Researcher: The target is coenzyme PQQ synthesis protein D (PqqD) from Actinomycetes, possibly a single domain of it: METFLRSELELAVTEYGAVLLDLRDGQYWQLSRTAARVVQALRDGRGRDGAVADLTSHFDVAVERARQDVDTLLDELRSAGLAVR

The starting binder is a nanobody: DVQLVESGGGLVQPGGSLRLSCAYSGSIFFIESMDWYRQAPGKERELVAGIDSPGFDYADSTNYADSVKGRFTISRDSAKNTVYLQMNSLKPEDTAVYYCNALYLRLRGPYNYWGQGTQVTVSS

Computed backbone of the complex, before any changes:
């Protein structure tokens, strides 16, 4: 089952990280710049696998480690109510 | 729980070199920056070097205290969850306990964590 971000979220990359804004209630969620790249891959429709590919292309990490780290971030997004499925 | 573990300290002669390591736990997505601080006896803890999260480009953003520029280099090995401080041309005034500090950005707020410290002693 493919993971999707909830609708009505805006992502802003900042000098010190990134912020994900919930447009329905104005809540803000902090992300590292690296985590923001995963969120952007989901927003671009490249999915979990696209996010993993981005990490393995730009970081010195094995693909299995990249998959684990992406899955951890997706779980946090789900727990916060920011992702469906 | 987050754990930061420094290692690599020791006794070295002036002009020598040491490499400190700071091993951290958790996903690379949660760390925004890592810093090395030091504290000499009777002095306040001071920033030595810092490295920020790399994002999608390969370039880390680094910064250094003026007193160590050109002699110390901070670097990251994401595969090993470790940040390094390479210390060259060591001087007696570099003698201190060196501490690793990490800023974690989690969805529920930022968290700062400190390691236990590792002693560096530079003496003839």
């Amino acid at each position: 089952m493919e993971t999707f971000l909830r609708s009505e979220l805006e992502l802003a990359v900042t000098e010190y990280g990134a912020v994900l804004l919930d447009l329905r209630d104005g809540q803000y969620w902090q992300l590292s710049r690296t985590a923001a790249r995963v969120v952007q891959a989901l927003r671009d429709g490249r999915g979990r696998d696209g996010a993993v590919a981005d990490l393995t292309s730009h970081f010195d990490v094995a693909v299995e480690r990249a998959r684990q780290d992406v899955d951890t971030l997706l779980d946090e997004l789900r727990s916060a109510g920011l992702a469906v499925r | 729980d987050v754990q930061l573990v420094e290692s690599g300290g020791g006794l070295v002669q002036p002009g020598g070199s040491l490499r400190l390591s700071c091993a951290y736990s958790g996903s690379i997505f949660f760390i925004e920056s890592m810093d090395w601080y030091r504290q000499a006896p009777g002095k306040e803890r001071e920033l030595v070097a810092g490295i920020d999260s790399p994002g999608f480009d390969y370039a880390d953003s680094t910064n250094y205290a003026d007193s160590v520029k050109g002699r110390f280099t901070i670097s990251r090995d994401s595969a090993k969850n470790t940040v390094y401080l390479q210390m060259n041309s060591l001087k007696p005034e570099d003698t201190a306990v060196y501490y690793c500090n990490a800023l974690y950005l989690r969805l529920r707020g930022p968290y700062n964590y400190w390691g236990q410290g590792t002693q560096v002693t530079v003496s003839s």

Where do they meet?

Modeller: On a mostly helical face of PqqD, bordered by a strand at W29 to S32. The nanobody's CDR1 lies against target T34, A35, D69 and L73, its CDR2 near R37 and F59, and its CDR3 between the strand and E76. Numbering is sequential along each chain, with no antibody scheme. All structures and effects here come from prediction, and real binding may differ.

Researcher: What does the mutant F30L+P110E do?

Modeller: It is predicted to be tolerated, with no real change, so the start remains the running best. In CDR1, the smaller leucine gives up F30's contact with target T72 and E76, while position 110 in CDR3 only brushes target Q30 either way. Binder R106 loses its salt bridge to target E76, but binder I28 gains contacts with target T34 and D69, which may compensate.

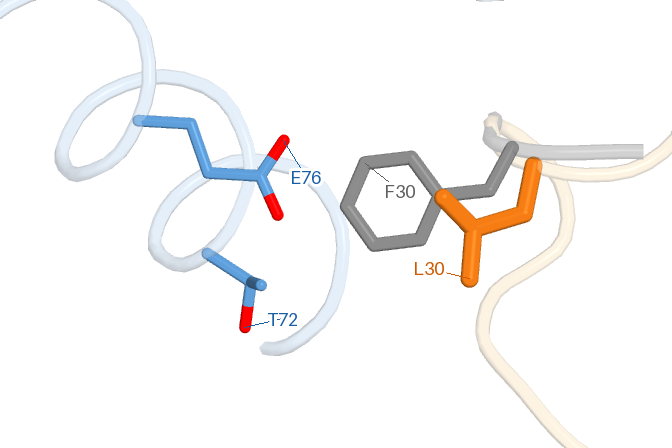
F30L near target T72 and E76, with the old side chain gray, the new one orange and target residues blue. These views use one predicted model apiece and draw its polar contacts as dashes; only those that persist from model to model count as bonds in the text.

Researcher: And S27A+R108A?

Modeller: Predicted binding is weaker. The mutant cannot be placed reliably, so its contacts are unknown. Binder S27 rests against target D69, and alanine lacks a hydroxyl to offer that carboxylate. R108 in CDR3 only skims the target, but either substitution could be responsible.

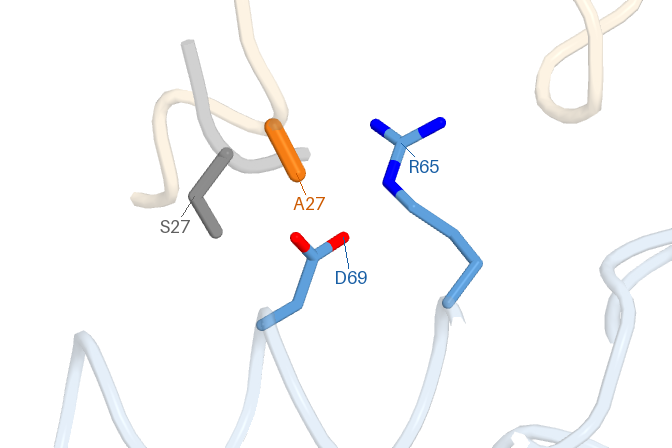
S27A overlaid on the earlier pose, with target R65 and D69.

Researcher: How about I28E+L107H?

Modeller: That is expected to reduce affinity, and no dependable pose emerges. Binder L107 normally nestles among target W29, L31, E76 and L77, a largely hydrophobic patch that may suit polar histidine poorly. Glutamate at binder position 28 would also bring negative charge near target D69.

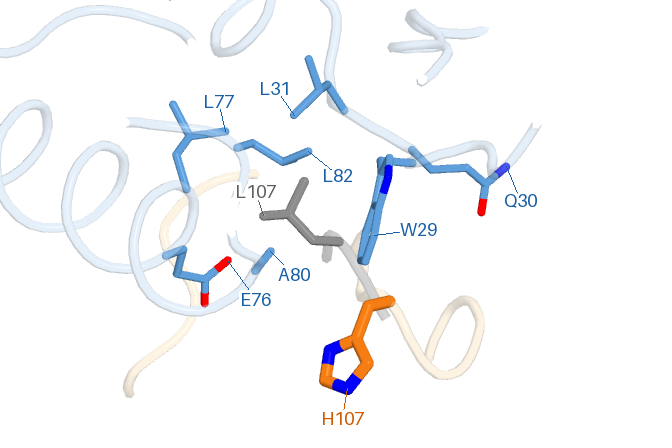
L107H overlaid on the earlier pose, with target W29, L31, E76 and L77.

Researcher: What happens with I28S+E32Y, both in CDR1?

Modeller: A predicted loss, with the binding mode left uncertain. Binder E32 lies against target Y16 and holds target R33 through a salt bridge and a hydrogen bond to its backbone. Tyrosine cannot supply that charge, a plausible cause, though trimming the lightly engaged I28 may contribute.

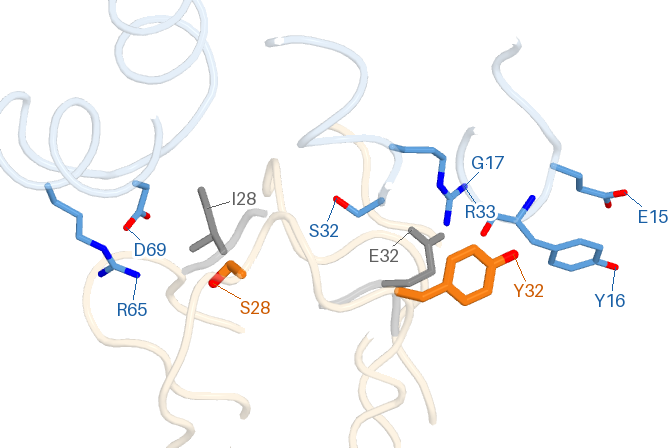
E32Y and I28S overlaid on the earlier pose, with target Y16, R33, R65 and D69.

Researcher: And F29G+G55T?

Modeller: This pair is predicted to be damaging, and it yields no trustworthy complex. Binder F29 fills a pocket lined by target T34, A35, V38, L55, D69 and L73, which glycine would leave empty. Threonine may also restrict CDR2, where G55 grazes target R33.

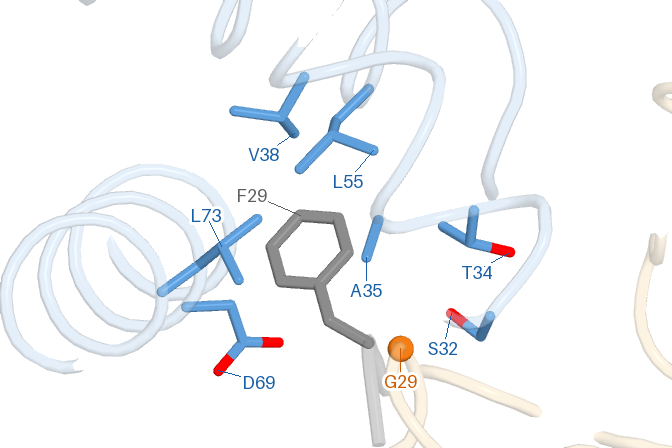
F29G overlaid on the earlier pose, with target T34, A35, V38, L55, D69 and L73.

Researcher: What about F29I+L105V?

Modeller: Predicted binding is much stronger, and this becomes the running best. Binder I29 keeps the backbone hydrogen bond to target S32 and the pocket contacts apart from L55. In CDR3, V105 adds target Q30 to its contacts with L31 and S32, and binder L107 gains a backbone-to-backbone hydrogen bond with Q30. Valine favors an extended backbone, which may help the loop pair with the target strand, but the two substitutions cannot be credited separately.

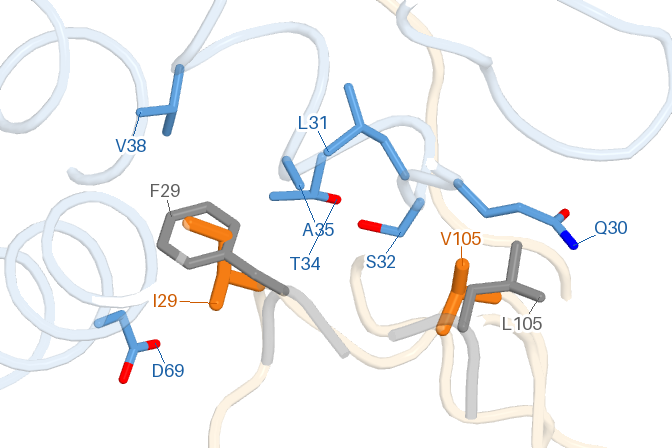
F29I and L105V with target Q30, L31, S32, T34, A35, V38 and D69.

Researcher: On that background, what does F56W+P110T do?

Modeller: Predicted binding is essentially unchanged, so neither is kept. In CDR2, tryptophan retains F56's contacts with target V13, A36, R37 and Q40 and extends to L11. Binder T110 forms a hydrogen bond to target Q30. There seems to be room for both, but extra contacts need not bring a predicted gain.

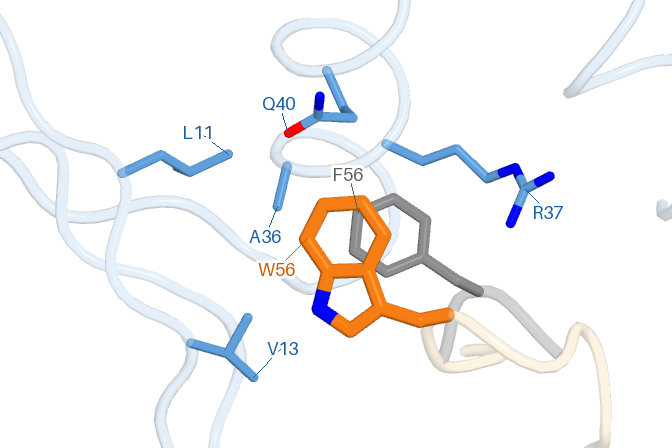
F56W with target L11, V13, A36, R37 and Q40.

Researcher: And E32D+R106L?

Modeller: They are expected to reduce affinity. The shorter aspartate keeps the salt bridge to target R33 but no longer lies against Y16. Leucine at binder 106 touches target E76 without pairing with its charge. Binder I29 also shifts from target A35 and V38 toward L55, suggesting that CDR1 sits differently.

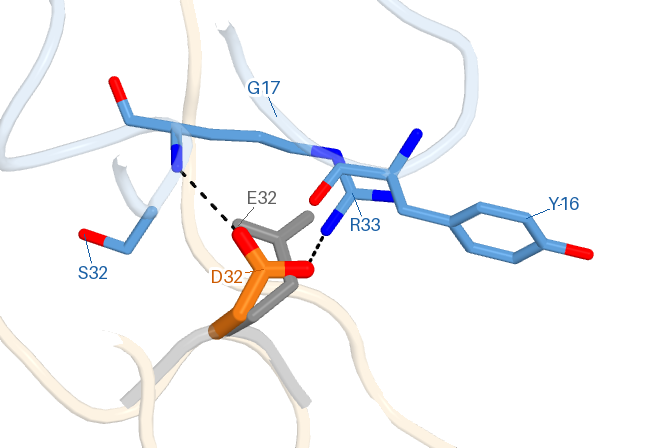
E32D with target Y16, G17, S32 and R33.

Researcher: What comes of S53N+L107S?

Modeller: A large predicted loss. Serine at binder 107 reaches only target W29, giving up L31, E76, L77 and the backbone bond to Q30. It is probably too small and polar for that patch. In CDR2, N53 picks up target F59, but its separate effect is unknown.

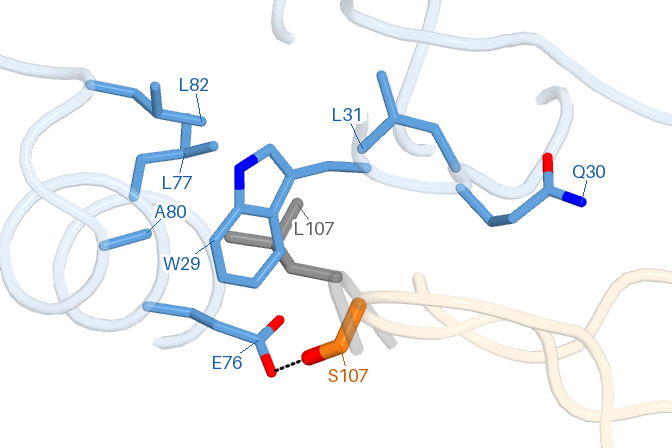
L107S with target W29, Q30, L31, E76 and L77.

Researcher: How does E32L+G109L fare?

Modeller: Predicted binding is far weaker. Binder L32 touches target Y16 and S32, but without a carboxylate it loses both the salt bridge and the hydrogen bond to R33, the likeliest explanation. L109 finds no lasting contact, and replacing glycine there could also strain CDR3.

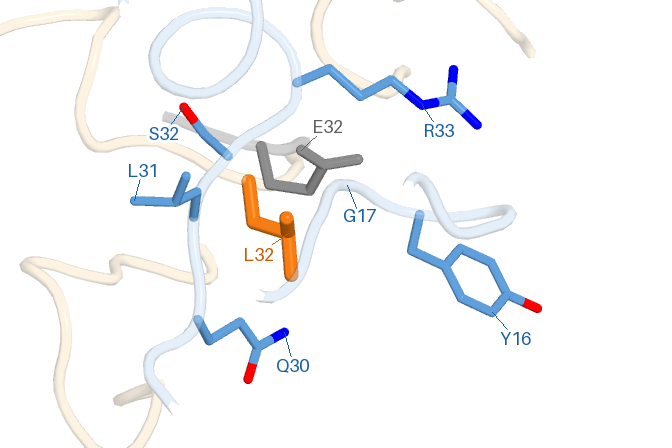
E32L with target Y16, S32 and R33.

Researcher: And I29L+R106S?

Modeller: That is predicted to be damaging. Binder L29 touches the same pocket residues as isoleucine. S106 loses the salt bridge to target E76, though binder R108 takes it over. Binder E32 and F56 also lose some packing, against target R33 and Q40 respectively. These small shifts point to no clear culprit.

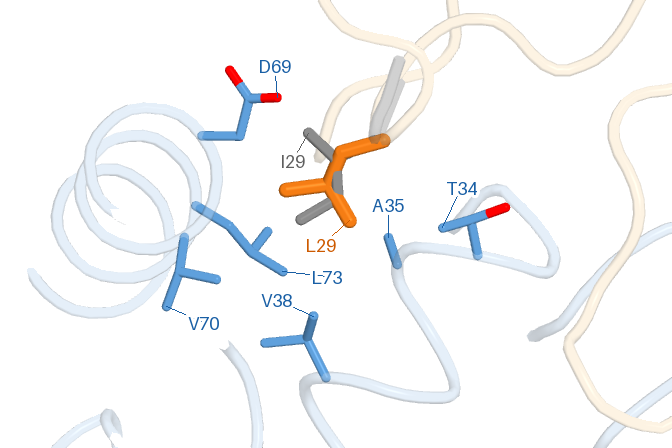
I29L with target T34, A35, V38, D69 and L73.

Researcher: What about I29Y+P54V?

Modeller: The pair is expected to reduce affinity sharply, and its pose is unresolved. Tyrosine would bring a hydroxyl into the mostly nonpolar pocket around target V38 and L73. Valine removes a proline that rests on target H58 and F59 and may hold CDR2 in shape.

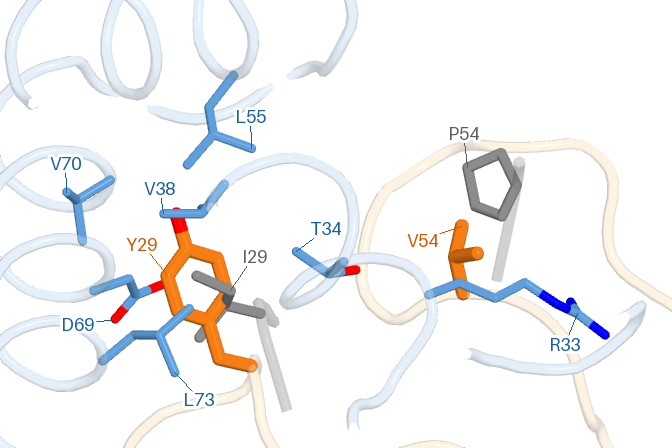
I29Y and P54V, with target R33, T34, V38, L55, D69 and L73.

Researcher: And I31Q+L107N?

Modeller: Predicted binding is much weaker. Binder position 31 stays at the fringe, near target S32. N107 merely brushes target W29 and Q30, losing leucine's packing and backbone bond. Asparagine is close to leucine in size, which suggests this spot needs hydrophobic character as well as volume.

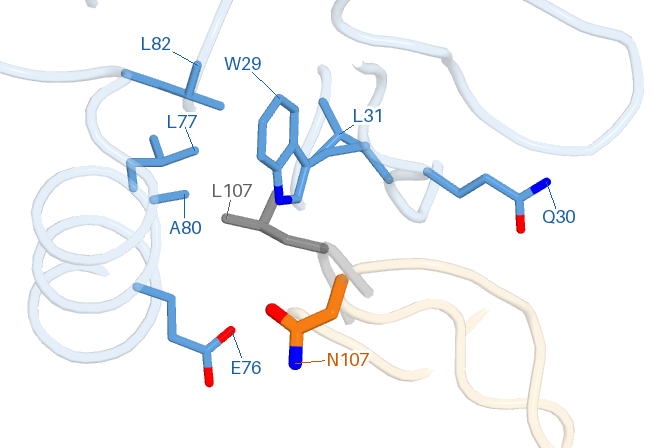
L107N with target W29, Q30, L31, E76 and L77.

Researcher: What does Y58W+L107Y give?

Modeller: A predicted loss. In CDR2, W58 gains contacts with target R37, D54 and H58, including a hydrogen bond to H58. Binder Y107, however, touches target W29, E76 and A80 while losing L31, L77 and the Q30 backbone bond. The ring perhaps cannot settle where leucine does.

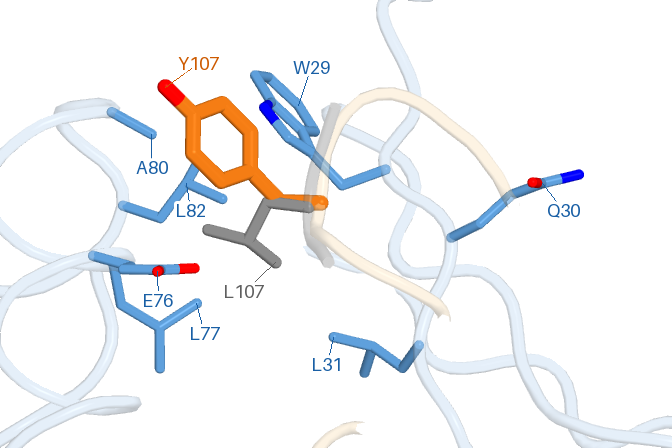
L107Y with target W29, Q30, L31, E76, L77 and A80.

Researcher: How about I28T+P110H?

Modeller: Predicted binding is weaker. In the running best, binder I28 leans on target F59 and its backbone hydrogen-bonds to target D69. Threonine exchanges both for a hydrogen bond to target R65. Binder H110 gains packing and a hydrogen bond with target Q30, so the lost CDR1 contacts seem the likelier cause.

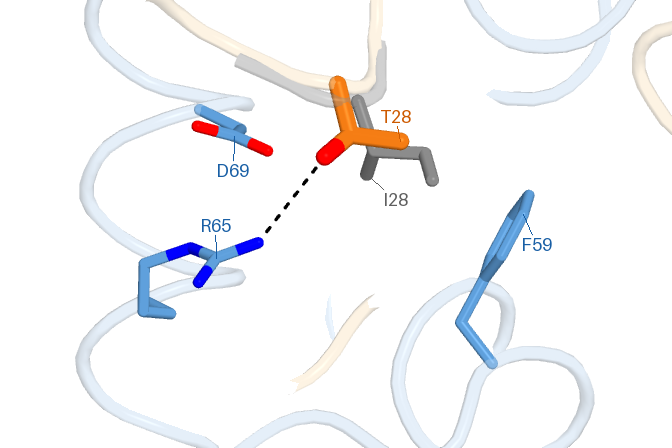
I28T with target F59, R65 and D69.

Researcher: And I29R+Y58K?

Modeller: That is predicted to be severely damaging, with no credible placement on the target. Arginine would push a long, charged side chain into the pocket at target V38 and L73, where burying charge is costly. Binder Y58 only grazes target H58, though lysine there might be repelled by target R37.

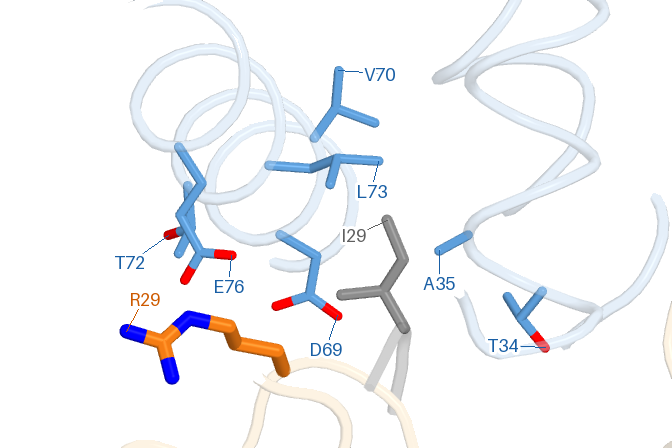
I29R overlaid on the earlier pose, with target T34, A35, D69, L73 and E76.

Researcher: What happens with G26L+D57N?

Modeller: It is expected to enhance affinity and becomes the running best, carrying F29I+L105V along. Binder G26 in CDR1 and D57 in CDR2 lie at the edge, near target R65 and R37 respectively, and neither replacement makes a persistent contact. The contacts do not explain this result, though an effect on loop shape is possible.

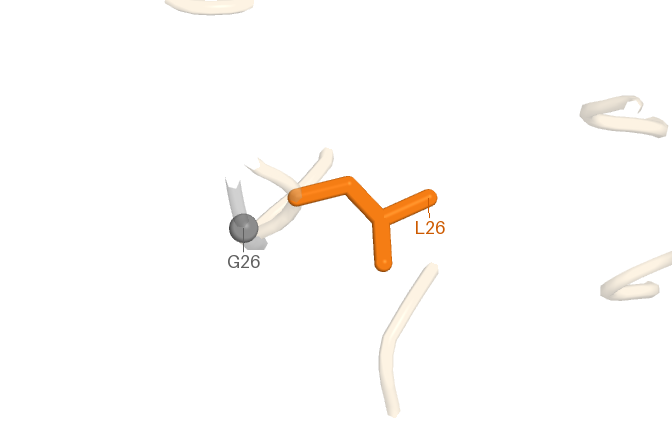
G26L, with no target residue close enough to be drawn.

Researcher: From there, what about I29F+Y104R?

Modeller: A large predicted loss, without a reliable pose. Binder I29 now has backbone hydrogen bonds to target S32, A35 and D69, which a bulkier ring might disturb. Yet phenylalanine fits in the starting design, so it cannot simply be blamed. Binder Y104 has no stable target contact, but arginine there could reshape CDR3.

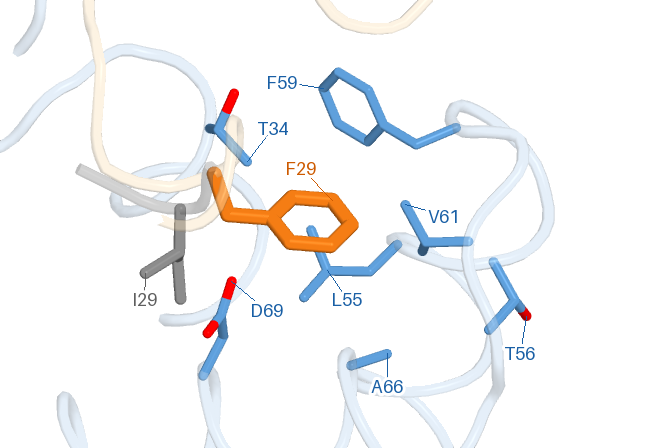
I29F overlaid on the earlier pose, with target T34, L55, F59 and D69.

Researcher: And F30T+L107K?

Modeller: Predicted binding is far weaker, and the complex is too uncertain to read. Threonine removes the ring that covers target T72, L73 and E76. Lysine would put charge against target W29, L31 and L77, apparently a poor match even with E76 nearby.

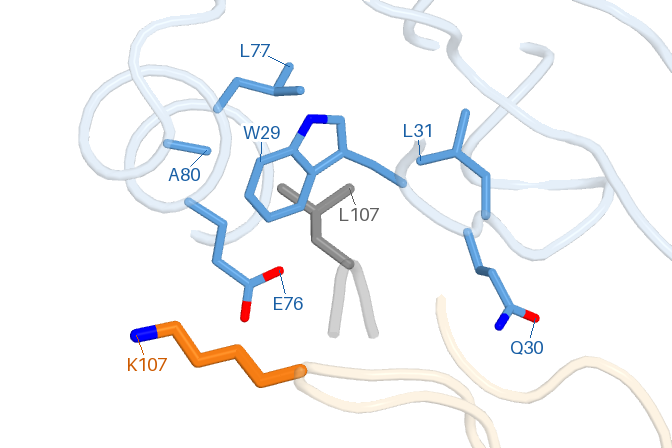
L107K overlaid on the earlier pose, with target W29, L31, E76 and L77.

Researcher: Which design is best overall?

Modeller: The one with G26L+F29I+D57N+L105V, which has a confidently modelled interface and much stronger predicted binding than the start: DVQLVESGGGLVQPGGSLRLSCAYSLSIIFIESMDWYRQAPGKERELVAGIDSPGFNYADSTNYADSVKGRFTISRDSAKNTVYLQMNSLKPEDTAVYYCNALYVRLRGPYNYWGQGTQVTVSS

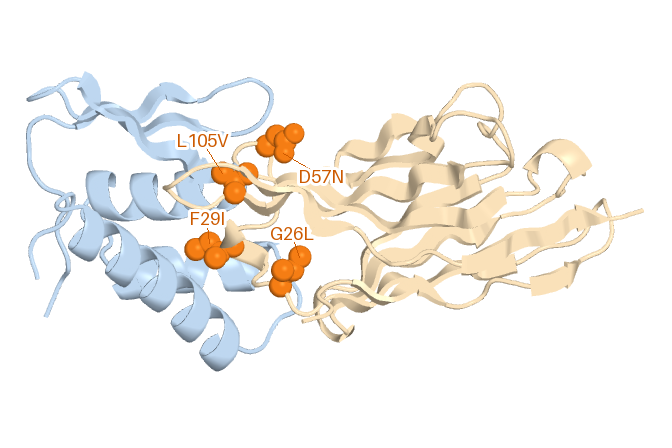
The final complex, with the target pale blue, the binder pale orange and side chains that differ from the start as orange spheres.

Researcher: So what does this target want from a binder?

Modeller: The predictions favor two hydrophobic anchors and an acid, although every substitution comes paired, so single assignments are inferences. Isoleucine at binder 29 fills the pocket at target A35, V38 and L73. Leucine at 107 covers target W29, L31 and L77, and with valine at 105 its backbone pairs with target Q30. Glutamate at 32 engages both target Y16 and R33.

Around these, the favored design keeps binder I28 and P54 against target F59, an aromatic at 56 beside target R37, and R106 near target E76. Leucine at 26 and asparagine at 57 are favored together, for unclear reasons.

The predictions argue against glycine, tyrosine or arginine at 29, polar, charged or aromatic replacements at 107, and shortening or neutralizing E32. New contacts from positions 56, 58 or 110 bring no predicted gain in these mutants, so preserving the anchors and their backbone hydrogen bonds comes first.